# Side-chain requirements of a minibinder against a DUF1638 domain-containing protein

The site on this DUF1638 domain-containing protein poses a mixed chemical problem. Its helices display methionines and aromatic rings among charged side chains, and its loops add further polar groups. A binder must cover the nonpolar surface while compensating any polar groups that it cuts off from water.

Target sequence: MKKGKVIIACQVMKPELDSLAGEDNSIEIRYLEYSLHERPKKMPKLLQEQIDIAEKYASQIVLGYGLCSNGVVGLRAPKQGLIIPKVHDCISLFLGSREAYDKIFRERPGTYYLTPGWVEAGNDPLGYMERDYVPKMGREMAEWGIKEELKNYSHIVLIDTKSRDMEPFRKVAKENAAFLGKEYEEISGSEDYFRKILFGPYDKKDFVILQPGEVMQLEMIL

The starting binder has 64 residues and meets the site with two helices and the loop between them.

Starting sequence: MTKEELERKLSEMIDALEYLIERVKNGEPIGGHSHNPEKQRRILLDVLESALEKMEEFIEEYFQ

All structures and outcomes here are computed rather than measured, with each change in binding reflecting how a structure prediction model rates that variant's interface. Every trial is built on and compared with the working design, the best sequence up to that point.

## 1. L20Q+V47W

L20Q+V47W is predicted to weaken binding greatly and is discarded. In the starting binder, Leu20 on helix 1 rests against the target's Tyr133, Met137 and Gly145, while Val47 on helix 2 meets target Lys151. The variant cannot be placed reliably. Burying a polar amide or crowding in an indole could each be responsible, and the pair does not separate them.

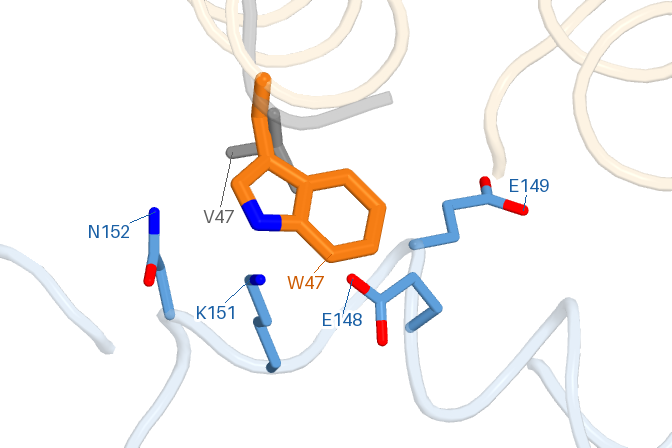
V47W, overlaid on the earlier pose near target Glu148, Glu149, Lys151 and Asn152, with the old side chain gray, the new one orange and target residues blue. Each close-up shows one of several predicted models, with close polar atoms joined by dashes; the description keeps to bonds found in a majority of the models.

## 2. E12Q+M55V

With E12Q+M55V, computed binding goes up, and both mutations enter the working design. On helix 1, Gln12 keeps the glutamate's contact with target Met141 but carries no charge, which may suit that nonpolar neighbor. On helix 2, Val55 gives up the methionine's contact with target Trp144. That contact appears dispensable, although neither mutation can be credited alone.

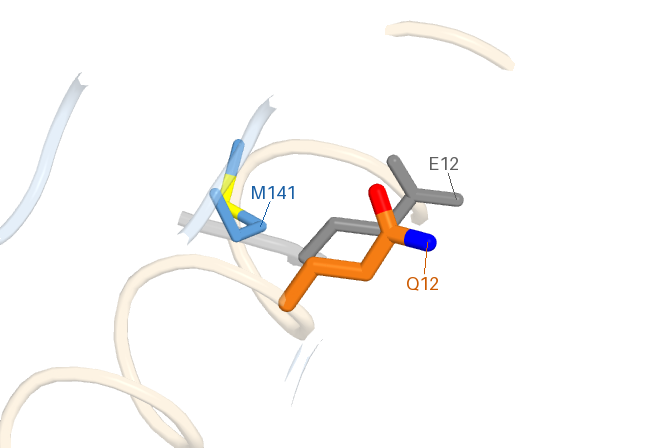
E12Q beside target Met141.

## 3. A16L+Q40N

A16L+Q40N ranks far lower than the working design. The binder's Ala16, on helix 1, ordinarily touches target Met137, and its Gln40, on helix 2, hydrogen-bonds to target Tyr153. The model finds no dependable arrangement for the variant. Leucine may be too large for its space, or asparagine too short to keep the hydrogen bond.

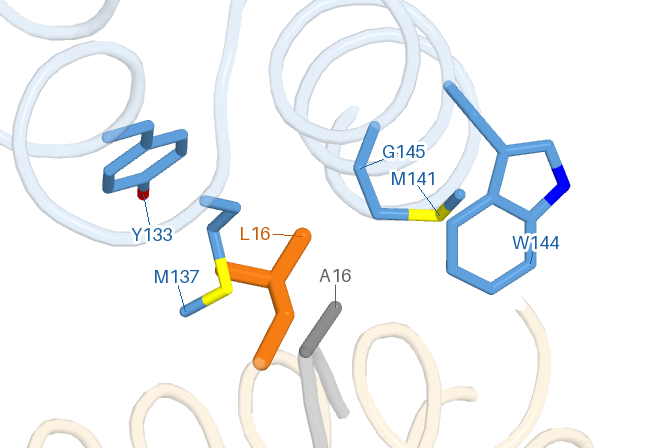
A16L among target Tyr133, Met137, Met141, Trp144 and Gly145.

## 4. A16W

A16W alone makes the design far less likely to bind, by the model. A methyl group facing target Met137 becomes a bulky indole, and the binding mode is no longer well defined. The probable explanation is steric: helix 1 seems to approach the target too closely here to admit a large ring.

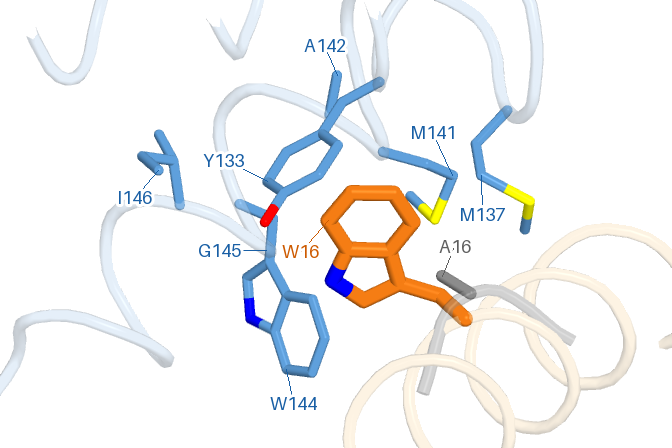
A16W with nearby target residues, including Tyr133, Met137, Met141 and Trp144.

## 5. M13L+A16K

M13L+A16K is predicted to be strongly deleterious. In the working design, Met13 on helix 1 lies against target Met141 and Trp144, a turn away from the binder's Ala16. The new contacts are too uncertain to interpret. A long, charged lysine facing target Met137 would fit the apparent shortage of room at position 16, but branching at position 13 may also contribute.

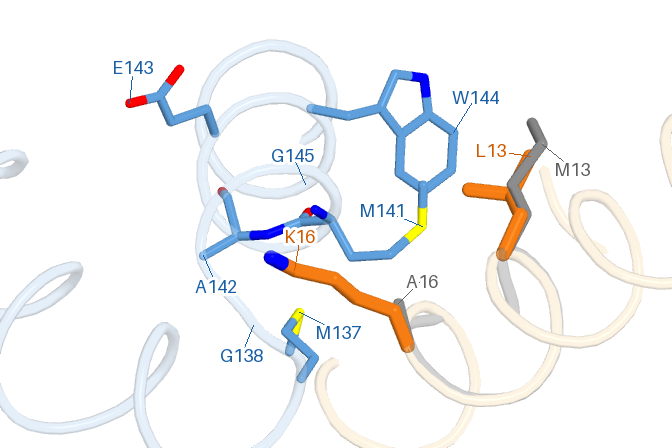
M13L+A16K, overlaid on the earlier pose near target Met137, Met141, Trp144 and Gly145.

## 6. Y19R+P29R

Computed binding falls sharply with Y19R+P29R, so neither mutation is kept. Beforehand, Tyr19 on helix 1 hydrogen-bonds to the backbone of target Asp132 and covers target Tyr133, Lys136 and Met137, while Pro29 in the binder's loop touches target Glu38. No trustworthy complex emerges afterward. Loss of the aromatic surface, loss of loop rigidity and the added positive charge are all plausible causes.

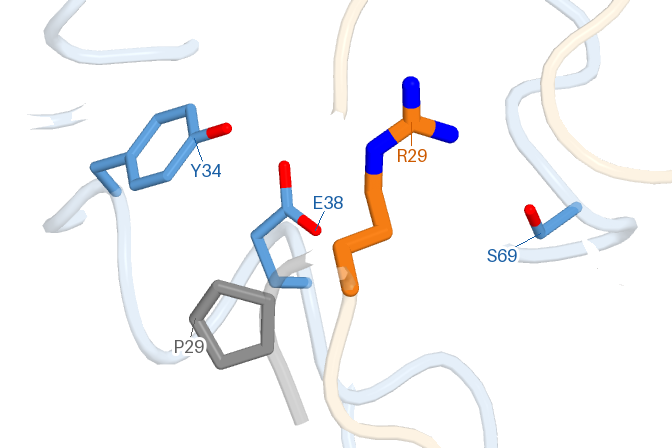
P29R, overlaid on the earlier pose near target Tyr34, Glu38 and Ser69.

## 7. G32Y

G32Y is predicted to strengthen binding and is carried forward. In the binder's loop, Gly32 makes a backbone hydrogen bond to target Tyr112, whereas Tyr32 lies against target Tyr153. Its neighbors adjust: binder His35 gains a hydrogen bond to target Asp102 and loses its backbone bond to target Asp89, and binder Pro29 leaves target Glu38. The added aromatic surface may outweigh these losses, along with a new approach between the like charges of binder Lys54 and target Lys151.

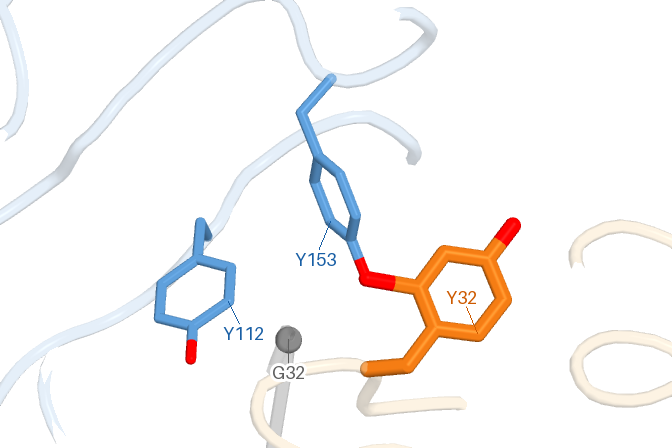
G32Y with target Tyr112 and Tyr153.

## 8. H35P

H35P ranks far higher and joins the working design. The loop's His35 contacts target His88 and hydrogen-bonds to target Asp102; proline instead sits against the target's Tyr101 and Phe105. Binder Pro29 also reaches target Tyr128, while binder Pro37 parts from target Ser69. Proline's nonpolar ring suits aromatic faces and restricts the backbone, so better packing and a more ordered loop may both contribute.

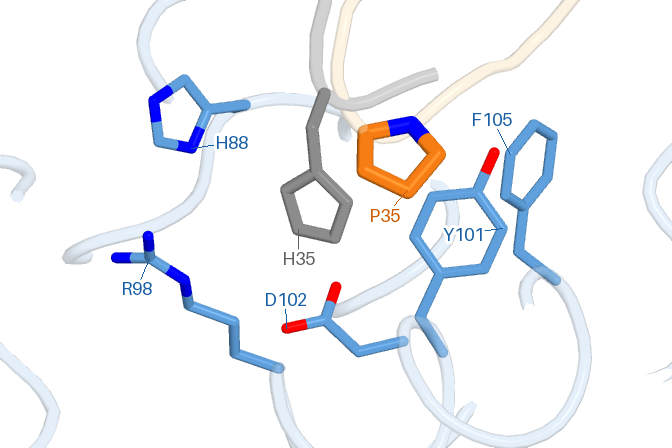
H35P among target His88, Arg98, Tyr101, Asp102 and Phe105.

## 9. M13K+L44T

M13K+L44T makes the design more likely to bind, by the model, and both mutations are retained. Lys13 preserves the methionine's contacts with target Met141 and Trp144, presumably through its aliphatic stem. On helix 2, Leu44 presses against target Glu149, which the smaller threonine only grazes. In the binder's loop, Ile30 gains contact with target His37 and Gly31 forms a backbone hydrogen bond to target Tyr112, while on helix 2 Ala51 loses target Glu148. Less hydrophobic bulk beside a carboxylate may let the loop settle better.

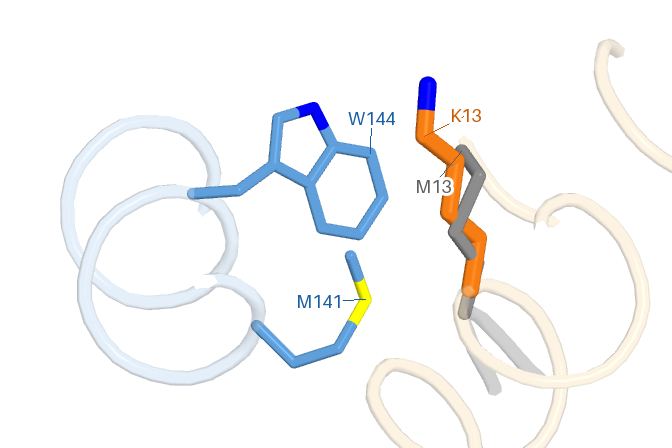
M13K beside target Met141 and Trp144.

## 10. K13M

The reversion K13M is predicted to be neutral, and Lys13 stays. Either side chain lies along target Met141 and Trp144, suggesting that a long, flexible chain serves here with or without a charge. Because this variant retains Thr44, it points to L44T as the likely source of the preceding gain.

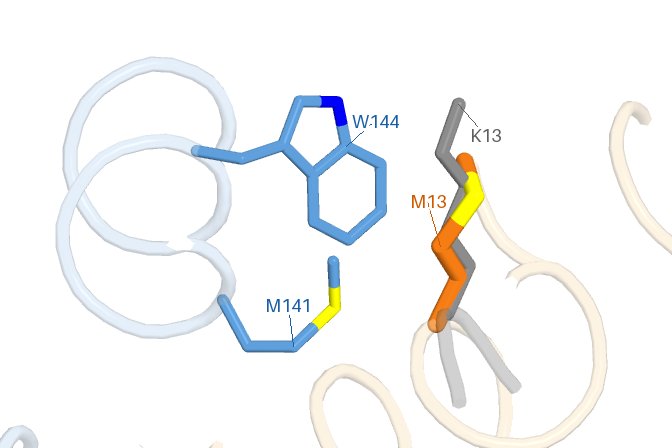
K13M beside target Met141 and Trp144.

## 11. K9R+A16V

K9R+A16V leaves computed binding essentially unchanged and is not adopted. On helix 1, Arg9 maintains the lysine's salt bridge to target Glu140. Val16 keeps the contact with target Met137 and extends to target Met141 and Trp144, with no net benefit for the pair. Position 16 thus appears to tolerate a modest enlargement, although every variant with a still larger residue there ranks far lower.

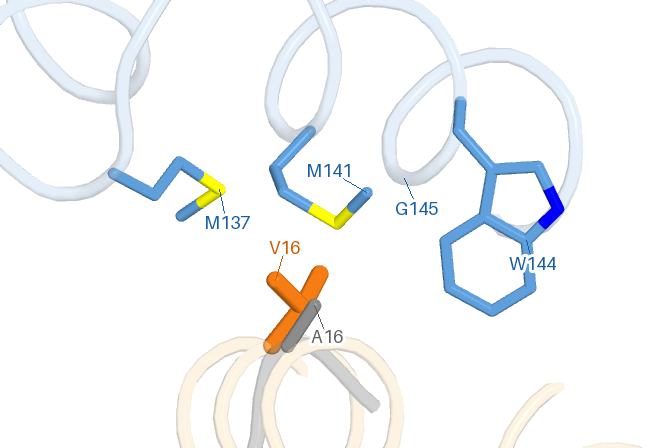
A16V among target Met137, Met141, Trp144 and Gly145.

## 12. P29V

P29V is predicted to weaken binding. The loop's Pro29 fits against target Tyr128 and Glu149, which valine scarcely reaches. Binder Ile30 loses target His37 and gains target Tyr128, and binder Gly31 loses its bond to target Tyr112. New hydrogen bonds elsewhere do not compensate, suggesting that proline helps position the residues that follow it.

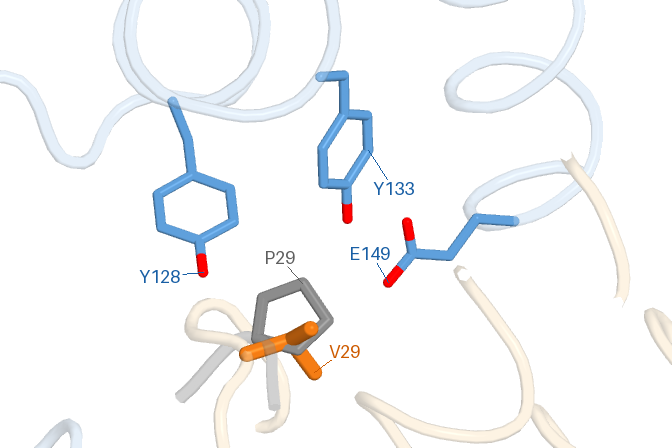
P29V with target Tyr128, Tyr133 and Glu149.

## 13. R23I

With R23I, the design ranks lower. Arg23 on helix 1 forms a salt bridge with target Asp132 and leans on target Tyr133; isoleucine keeps only the tyrosine contact. Losing the charge pair is the simplest explanation, though the loop also changes, with binder Pro29 leaving target Tyr128 and binder Ile30 leaving target His37.

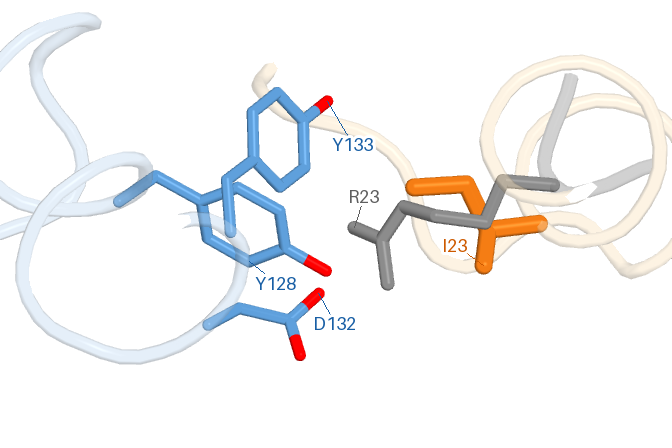
R23I near target Tyr128, Asp132 and Tyr133.

## 14. I30F+P35H

I30F+P35H sends computed binding steeply down. The loop's Ile30 nestles against target His37 and Trp118, whereas phenylalanine finds no stable partner, and the binder shifts on the target. His35 retains proline's contacts with target Tyr101, Asp102 and Phe105 and even adds a hydrogen bond to Asp102. Trial 8 suggests that removing this proline is costly, but a poor fit at position 30 may share the responsibility.

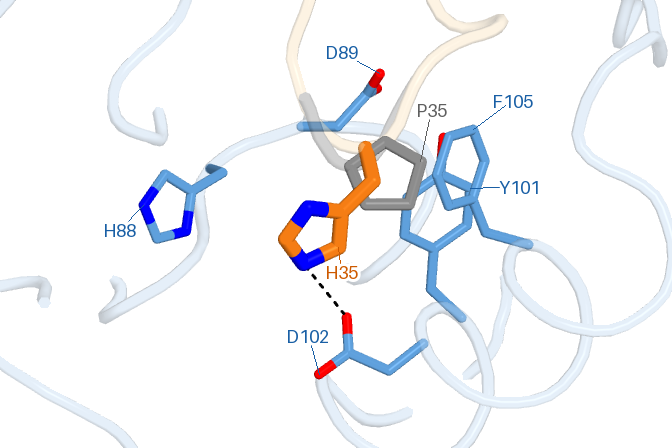
P35H among target His88, Asp89, Tyr101, Asp102 and Phe105.

## 15. G31I+Q40M

G31I+Q40M is predicted to be deleterious. The backbone hydrogen bond from binder Gly31 to target Tyr112 gives way to a glancing contact. Binder Met40 touches target Phe105 in place of glutamine's hydrogen bond to target Tyr153. Both mutations give up a directional polar interaction, and either could account for the decline.

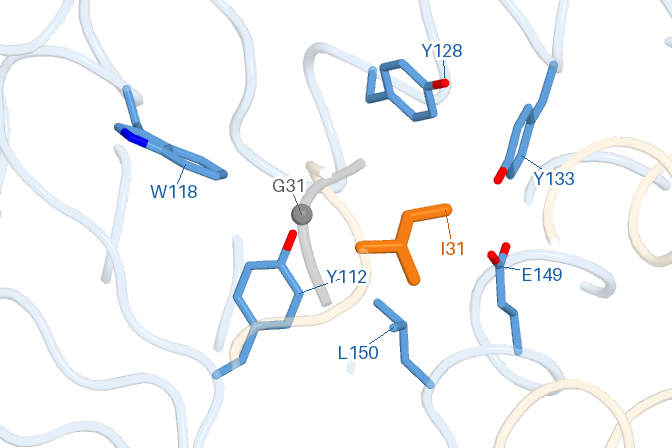
G31I with surrounding target residues, including Tyr112, Trp118, Tyr128 and Glu149.

## 16. E53A

E53A ranks about level with the working design, which keeps its glutamate. Neither side chain at this helix 2 position makes a lasting contact with the target, consistent with a position outside the interface.

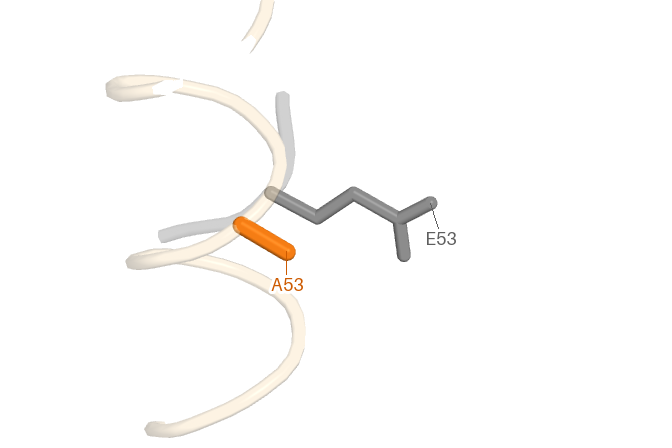
E53A, with no target residue close enough to be drawn.

## 17. S34V

By the model, S34V makes binding much less likely. The loop's Ser34 makes backbone hydrogen bonds to target Asp89 and Tyr101 and touches target Phe105. Valine keeps the Tyr101 bond, loses the Asp89 bond and meets target Tyr153 instead of Phe105. Hydrogen bonds from binder Gly31 to target Tyr112 and from binder Tyr32 to target Glu149 also disappear. A branched, nonpolar side chain probably distorts this closely fitted stretch.

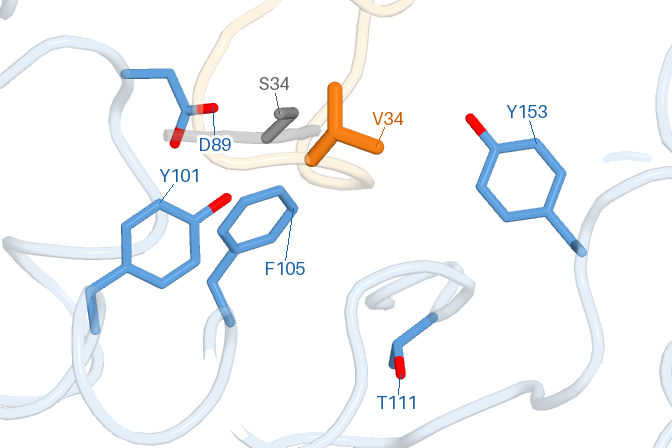
S34V among target Asp89, Tyr101, Phe105, Thr111 and Tyr153.

## The resulting design and the target's preferences

The best design is the one reached in trial 9. It carries E12Q+M13K+G32Y+H35P+L44T+M55V, ranks far higher than the start and has a confidently predicted interface.

Final sequence: MTKEELERKLSQKIDALEYLIERVKNGEPIGYHSPNPEKQRRITLDVLESALEKVEEFIEEYFQ

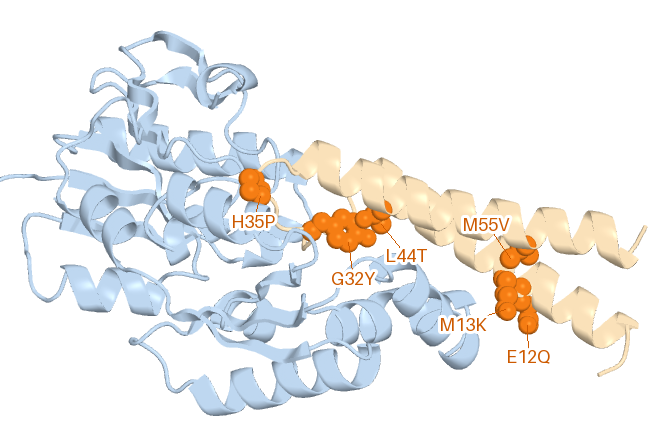
The whole final complex, with the target pale blue, the binder pale orange and side chains that differ from the start as orange spheres.

On helix 1, the predictions favor a largely nonpolar contact surface against the target's Tyr133, Met137, Met141 and Trp144. Binder position 13 accepts methionine or lysine, and position 16 suits a residue as small as alanine or valine. The binder's Leu17, Tyr19 and Leu20 complete this face, although none is tested alone. Positive residues flank it, with lysine or arginine at position 9 pairing with target Glu140 and arginine at position 23 with target Asp132.

In the binder's loop, the predictions favor prolines at positions 29 and 35 against target aromatic rings, and tyrosine at position 32, which ends up hydrogen-bonded to target Glu149. Binder His33 lies against target Asp89, Ile91 and Trp118 and remains untested. Serine is strongly preferred to valine at position 34, while support for binder Ile30 and Gly31 comes only from paired mutations. On helix 2, the favored design keeps Gln40 for its bond to target Tyr153 and places a small, polar threonine at position 44.

The changes that the predictions disfavor are bulk at position 16, loss of the charge at position 23, and loop substitutions that remove the prolines or disturb the backbone hydrogen bonds to target Asp89 and Tyr112 seen in the final design.